Researcher: The target is a HicA family toxin from a Chitinophaga type II toxin-antitoxin system.

Target sequence: MKQTTDYGEDVSLEMLRAFLIRKGYRFRLVSGGHEQWTAREGMRPVVLSRLTDPVPPFIIMQALRAIGVPREDLEDYLSGY

Starting minibinder: MVVKVWENKKSIYFQVPRPYRNKKGEEKIVLANLAIHKLKDGYIVSIFDEDGNIDLPGQKVPKKSIEEIVDELVEILRKKLAQQ

The two are predicted to dock like this:
């Protein structure tokens, strides 16, 4: 099922950061305009660029794979954001 | 094997598969993201992979063709591999 809304087409850095926090990730500042987000042992880090907002879709997919959740999880979260 | 995977008005992303040797000496293949962000008088470029490794933090470079920038980023990856 396709749902194309303003929220579904673009995910801002702020929205993705909030989702990472909800999934137990913690922020670490990395120089050069990057952010590294880490969680418990065994979880893959997520790197975001502060210079690209909204977040490129392929980066969103890399983040979702690192977290281990389907895109529907993010979409559900954003619908109540 | 460098492929453009995303672009908008301010940013261009390419991906390239590359070998990565971890601290234990184990080698695997990961996708590296080559990020190019447009500025008024140049670009900020960076390299980070899908596993959260940062090979090149953001670095300002002078204005030149995107092809030249991509070639330079690939060369940076090659040099990092050769260091090990």
């Amino acid at each position: 099922m396709k749902q194309t809304t303003d929220y579904g087409e673009d995910v801002s850095l702020e929205m993705l950061r909030a989702f990472l926090i909800r999934k137990g990730y913690r922020f670490r500042l990395v120089s050069g305009g990057h952010e590294q987000w880490t969680a418990r042992e065994g979880m893959r880090p997520v790197v975001l660029s502060r210079l690209t907002d909204p977040v490129p879709p392929f980066i969103i997919m890399q983040a979702l794979r690192a977290i281990g959740v389907p895109r529907e999880d993010l979409e559900d979260y954003l619908s109540g954001y | 094997m460098v492929v453009k995977v995303w672009e908008n008005k301010k940013s261009i992303y390419f991906q390239v598969p590359r070998p990565y040797r971890n601290k234990k000496g184990e080698e695997k293949i990961v996708l590296a993201n080559l990020a190019i962000h447009k500025l008024k008088d140049g670009y900020i470029v960076s390299i980070f992979d899908e596993d959260g490794n940062i090979d090149l933090p953001g670095q300002k470079v002078p204005k030149k063709s995107i092809e030249e920038i991509v070639d330079e980023l690939v060369e940076i990856l090659r040099k990092k591999l050769a260091q090990q």

Modeller: Every structure and binding effect here comes from computation, not measurement.

Researcher: Does the variant with Q15D, E50D and G58N represent a predicted improvement in binding?

Modeller: No, a large regression, with no reliable pose. In the parent, binder Gln15 on strand 2 rests against target Phe58, while in the loops Glu50 meets target Gln62 and Gly58 grazes target Gly32 and His34. The aspartates may be too short, or asparagine may crowd the space glycine leaves, but the effects can't be separated.

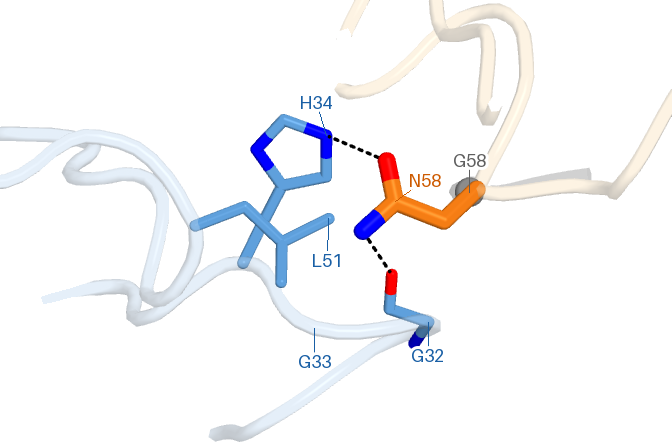
G58N near target Gly32, Gly33, His34 and Leu51, with the old side chain gray, the new one orange and target residues blue. Throughout, dashed lines are the polar contacts of just the one model drawn; the description keeps to bonds found in a majority of the models.

Researcher: Are Q15E and A35E expected to increase affinity?

Modeller: Yes, an increase is expected, and this becomes the parent. Binder Ala35 on strand 3 makes no lasting contact, whereas Glu35 hydrogen-bonds to target His34, Ser49 and Thr52 and lies against Leu51. A carboxylate plausibly suits that cluster of hydrogen-bond donors. Binder His37 trades its bond to target Ser49 for one to the Leu51 backbone. Binder Glu15 keeps the contact with target Phe58 and adds a bond to Gln62, so either edit could contribute.

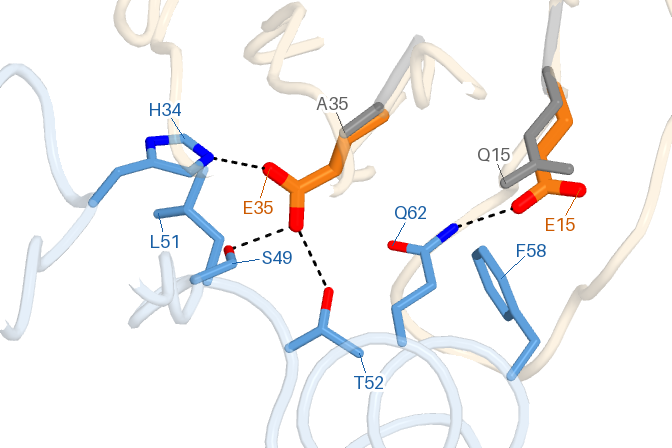
A35E and Q15E with target His34, Ser49, Leu51, Thr52, Phe58 and Gln62.

Researcher: Tell me what E35R with D51M does to predicted affinity.

Modeller: It lowers it sharply, and the complex can't be placed with confidence. Arginine puts a long, positive donor where binder Glu35 accepts hydrogen bonds. Methionine removes the charge that binder Asp51, in a loop, uses for a salt bridge with target Arg44. Either loss could be responsible.

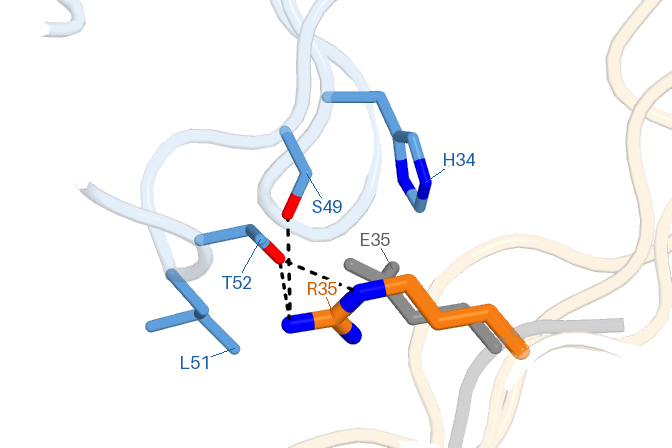
E35R beside target His34, Ser49, Leu51 and Thr52.

Researcher: What's the modelled binding outcome of L31F, E35M and H37E, all on strand 3?

Modeller: A large reduction, without a trustworthy pose. Binder Leu31 only brushes target Gln62 in the parent, but the other edits fall within the polar cluster. Methionine can't reproduce the bonds of binder Glu35, and glutamate replaces the His37 ring that lies against target Leu51 and bonds to its backbone. I suspect that moving the acid along the strand doesn't preserve its role.

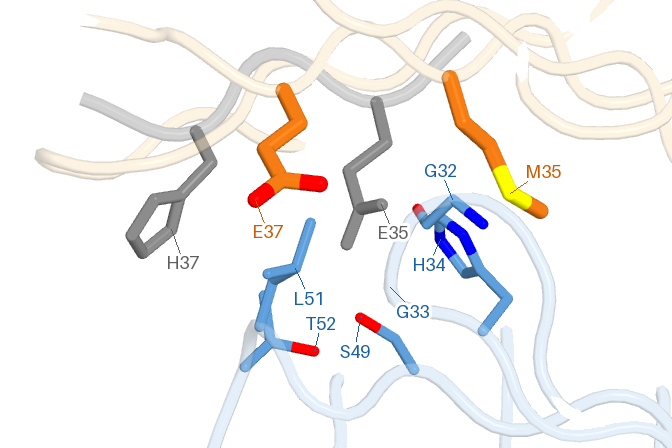
E35M and H37E among target Gly32, Gly33, His34, Ser49, Leu51 and Thr52.

Researcher: If the parent acquires E35R and N53D, which way would predicted binding move?

Modeller: Steeply downward, most likely, and again the pose is uncertain. Binder Asn53 sits in a loop and hardly reaches target Val47. That makes Arg35 the stronger suspect, since it again displaces the acid bonded to target His34, Ser49 and Thr52, though it isn't tested alone.

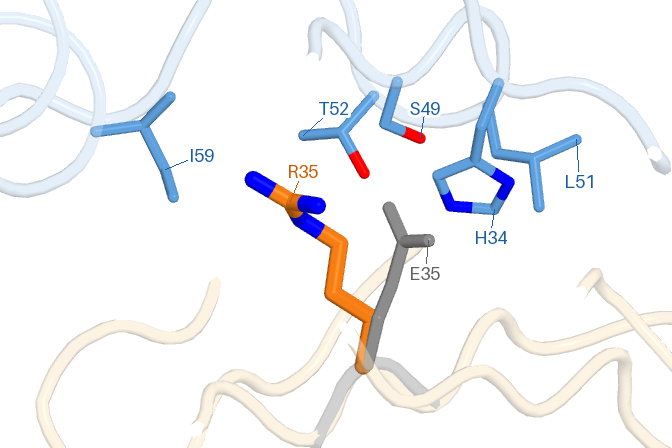
E35R overlaid on the parent's pose, with target His34, Ser49, Leu51, Thr52 and Ile59.

Researcher: Is the variant with V5K, Y13E and F48I predicted to outbind the parent?

Modeller: No, it underperforms badly and finds no dependable pose. In the parent, binder Val5 on strand 1 touches target Phe58, and Tyr13 on strand 2 covers target Thr52, Pro56 and Phe58 while bonding to Thr52. Binder Phe48 on strand 4 nestles against target His34, Val47 and Ile59. Adding charges and removing aromatic rings probably spoils this largely nonpolar packing.

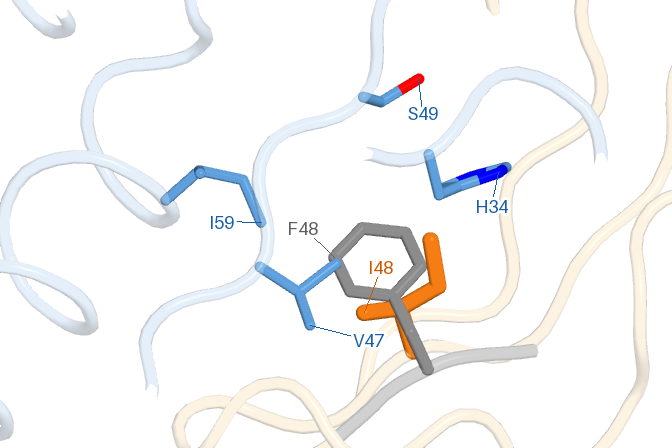
F48I overlaid on the parent's pose, with target His34, Val47, Ser49 and Ile59.

Researcher: Do L31F and F48H represent a computed improvement?

Modeller: No, a large regression. Binder Phe31 skims target Gln62 just as leucine does. Binder His48 still meets target His34 and Val47 but loses Ile59, and binder Glu35 slips off target Leu51. The smaller, more polar ring seems a poorer fit for this hydrophobic spot, though L31F may share the cost.

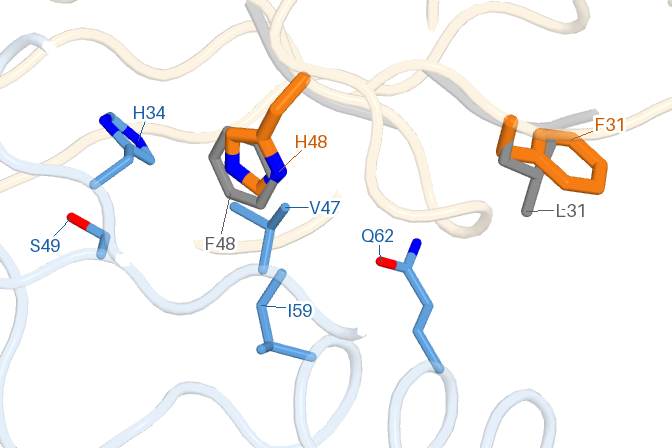
F48H and L31F with target His34, Val47, Ser49, Ile59 and Gln62.

Researcher: Should we expect higher affinity from V5L, E15K and I54T?

Modeller: No, a large decrease is expected, with no credible pose. The parent's Val5 and Glu15 both touch target Phe58, so added bulk and a reversed charge arrive around the same ring. Threonine also makes binder loop residue Ile54 smaller and more polar where it meets target Val47. Any of these could matter.

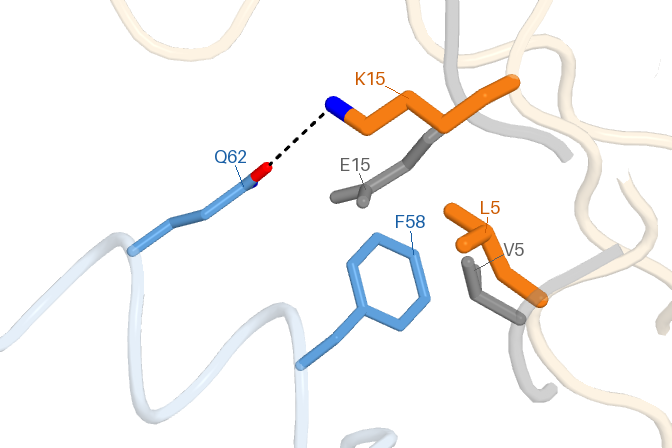
E15K and V5L near target Phe58 and Gln62.

Researcher: Tell me how E15Q, D55W and R78E affect modelled affinity.

Modeller: They raise it, and this is the new parent. Restoring binder Gln15 keeps the contact with target Phe58 but gives up the bond to Gln62, so that bond appears dispensable. Binder positions 55, in a loop, and 78, on the helix, make no persistent target contact before or after. The contacts don't explain the gain.

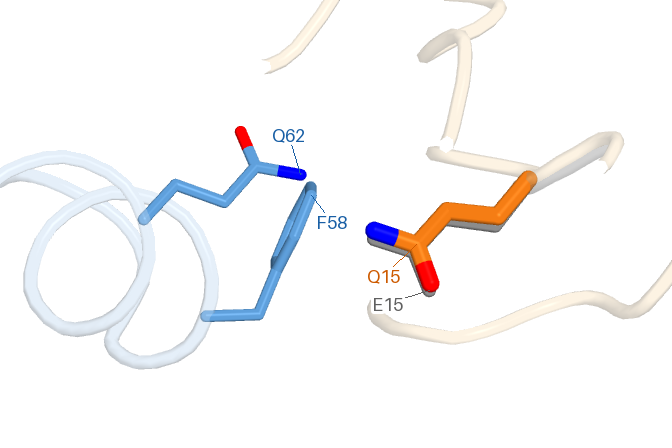
E15Q beside target Phe58 and Gln62.

Researcher: What's the predicted outcome of Q15L with N33I?

Modeller: A large reduction. Binder Leu15 loses touch with target Phe58. On strand 3, binder Ile33 contacts that ring but can't make Asn33's hydrogen bond to target Gln62. Binder Glu50 picks up a bond to Gln62, yet contacts with target Arg44, Val47 and Leu51 are lost elsewhere. Simply making the surroundings of Phe58 greasier doesn't seem to help.

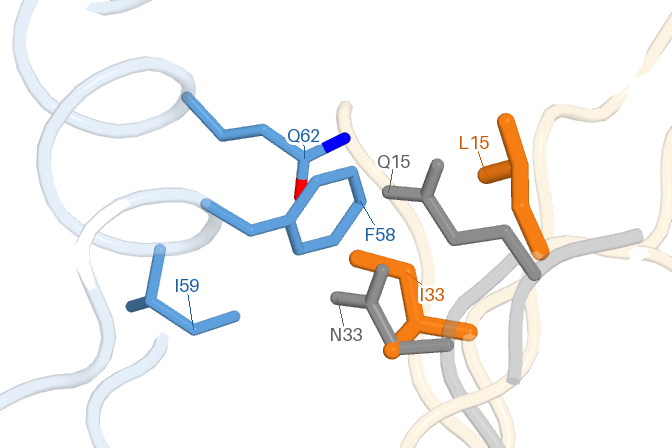
N33I and Q15L with target Phe58, Ile59 and Gln62.

Researcher: Suppose the parent takes on S11A and N33W. Which direction would modelled binding go?

Modeller: Far downward, most likely. On strand 2, alanine lacks the hydroxyl that bonds binder Ser11 to target Thr52. Binder Trp33 spreads across target Phe58, Ile59 and Gln62, but without asparagine's bond to Gln62. Binder Gln15 also leaves target Phe58, and binder Glu35 leaves target Leu51. The bulky ring may gain its contacts by displacing its neighbors.

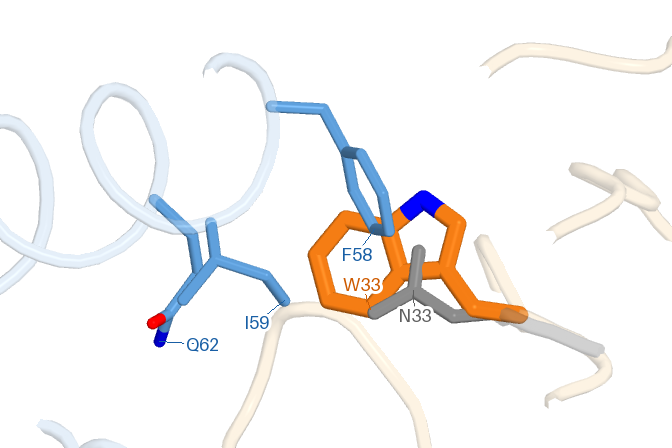
N33W with target Phe58, Ile59 and Gln62.

Researcher: Does the variant with N33R, E35R and I54V outperform the parent in predicted binding?

Modeller: No, it falls far behind, and its pose is unreliable. Arginines replace binder Asn33, which bonds to target Gln62, and Glu35, which bonds to target His34 and Ser49. Valine shortens binder Ile54 beside target Val47. Every variant carrying Arg35 fares this way whatever its other edits, which suggests a poor match for the site.

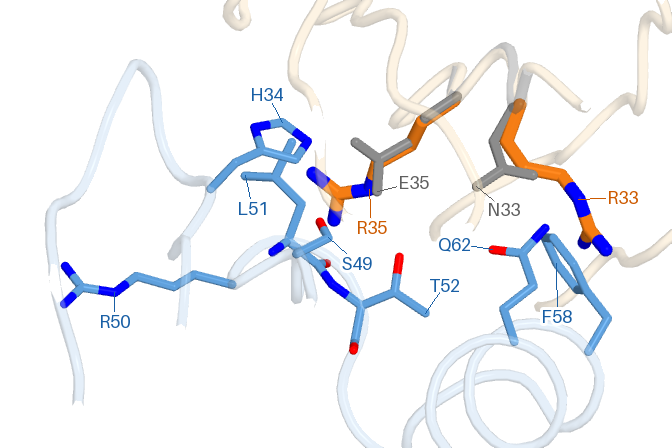
E35R and N33R overlaid on the parent's pose, with target His34, Ser49, Arg50, Leu51, Thr52, Phe58 and Gln62.

Researcher: Do K9E and P17E amount to a predicted improvement in binding?

Modeller: Yes, an improvement, and both carry forward into the parent. Neither binder position 9, in a loop, nor 17, on strand 2, holds a target contact with either side chain, so contacts offer no explanation. Extra negative charge might complement the target's arginines from a distance, or removing proline might help the strand, but both are guesses.

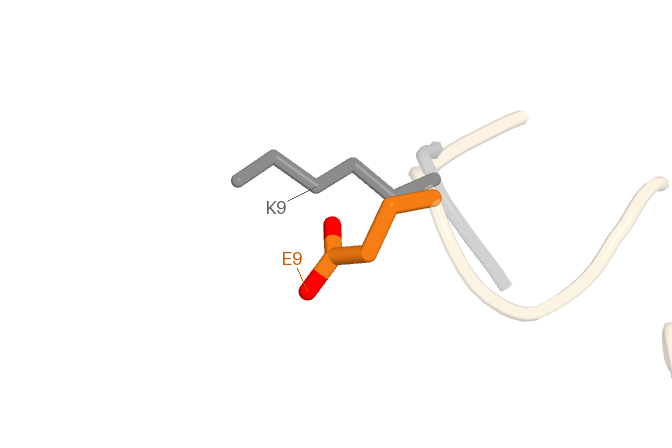
K9E, with no target residue near enough to be drawn.

Researcher: Are Q15N and I44V expected to increase affinity?

Modeller: No, a decrease is expected. Each edit shortens a side chain by one carbon. Binder Val44 on strand 4 still meets target Leu51, as isoleucine does. Binder Asn15 only grazes target Phe58 and Gln62, where glutamine lies against Phe58. Lost reach at 15 is the likelier cause, though it isn't isolated.

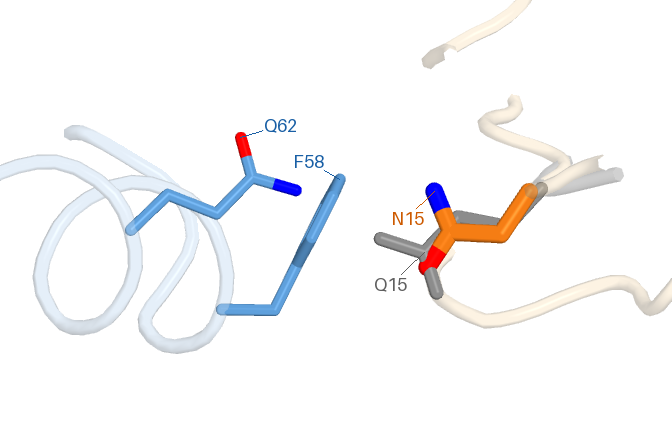
Q15N near target Phe58 and Gln62.

Researcher: Tell me what Y13H and F48S do to computed affinity.

Modeller: They lower it greatly. Binder His13 still touches target Thr52 and Phe58, but loses tyrosine's bond to Thr52 and its contact with Pro56. Binder Ser48 gives up target His34 and Ile59 and scarcely reaches Val47. The bonds from binder Ser11 to target Thr52 and from binder His37 to target Leu51 also go, suggesting that the large rings help seat their neighbors.

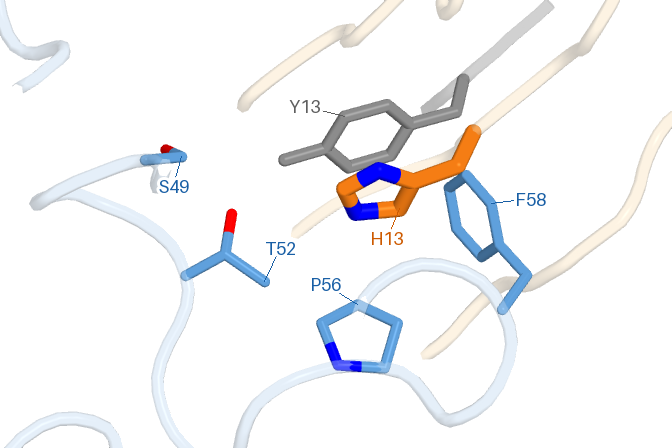
Y13H with target Ser49, Thr52, Pro56 and Phe58.

Researcher: What binding outcome is predicted for Q15I and D51F?

Modeller: A large reduction. Binder Ile15 keeps the contact with target Phe58, and binder Tyr13 even gains one with target Ile59. Binder Phe51 lies against target Arg44 but can't form aspartate's salt bridge. That lost charge pairing is the most visible cost, though the branched residue at 15 may also hurt.

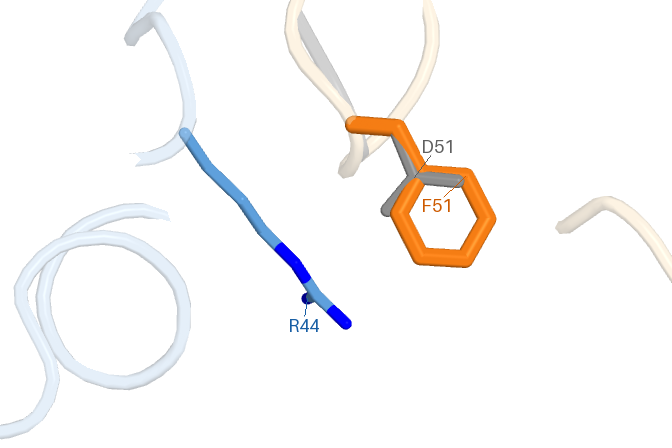
D51F beside target Arg44.

Researcher: If the parent gains Q15G, I44H and F48S, where would predicted binding move?

Modeller: A long way down, most likely. Binder His44 maintains the contact with target Leu51, but binder Gly15 has no side chain to offer target Phe58, and binder Ser48 only brushes target His34 and Val47 and misses Ile59. Binder Ser11 and Glu35 both lose their bonds to target Thr52. Removing so much side-chain volume probably leaves the interface underfilled.

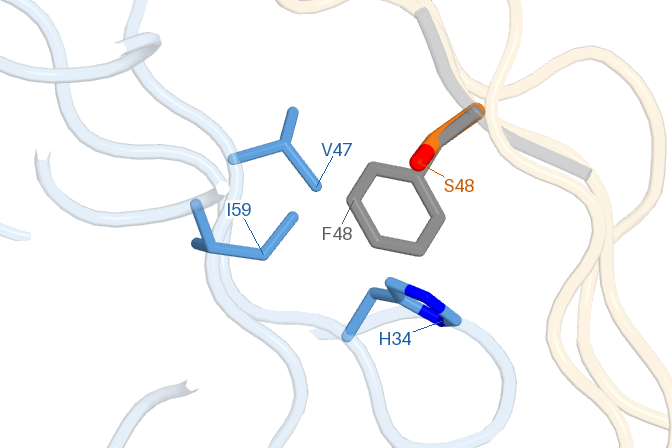
F48S with target His34, Val47 and Ile59.

Researcher: Is the variant with V5W and S11T predicted to outperform the parent?

Modeller: No, it underperforms. Despite its size, binder Trp5 makes only glancing contact with target Met1 and Phe58, whereas valine sits against Phe58. Binder Thr11 touches target Thr52 but loses serine's hydrogen bond, perhaps because the added methyl turns the hydroxyl away. Other contacts reshuffle, without making up the difference.

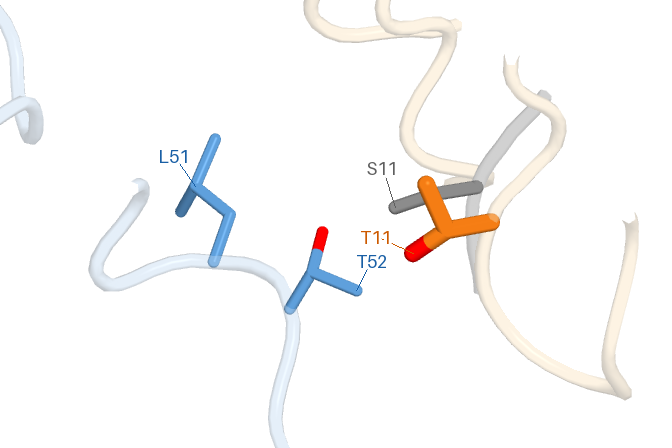
S11T near target Leu51 and Thr52.

Researcher: Which design is best overall?

Modeller: The one carrying K9E, P17E, A35E, D55W and R78E. It is predicted to bind far better than the start, with a confidently modelled interface.

Final sequence: MVVKVWENEKSIYFQVERPYRNKKGEEKIVLANLEIHKLKDGYIVSIFDEDGNIWLPGQKVPKKSIEEIVDELVEILEKKLAQQ

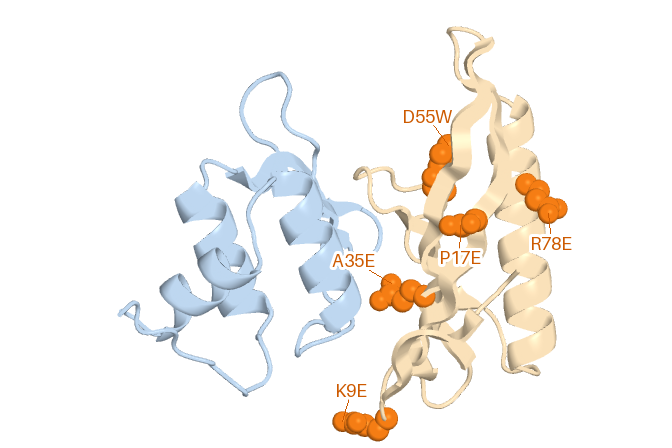
The whole final complex, with the target pale blue, the binder pale orange and side chains that differ from the start as orange spheres.

Researcher: What does this target want from a binder?

Modeller: The edits come in groups, so individual preferences are inferences. The predictions favor an acid at binder position 35, facing target His34, Ser49 and Thr52, with binder His37 and Ile44 against target Leu51. They favor large aromatics on the nonpolar patches: binder Trp6 and Tyr13 at target Pro56 and Phe58, and binder Phe48 at target His34, Val47 and Ile59. Around target Phe58, they prefer a compact valine at binder position 5 and glutamine or glutamate at 15.

Specific polar pairs complete the interface: binder Ser11 with target Thr52, binder Asn33 with target Gln62, binder Asp51 with target Arg44, and binder Glu50 with target Arg65. The predictions disfavor arginine or methionine at binder position 35, smaller residues at 13 and 48, and trading a hydrogen bond or salt bridge for hydrophobic bulk.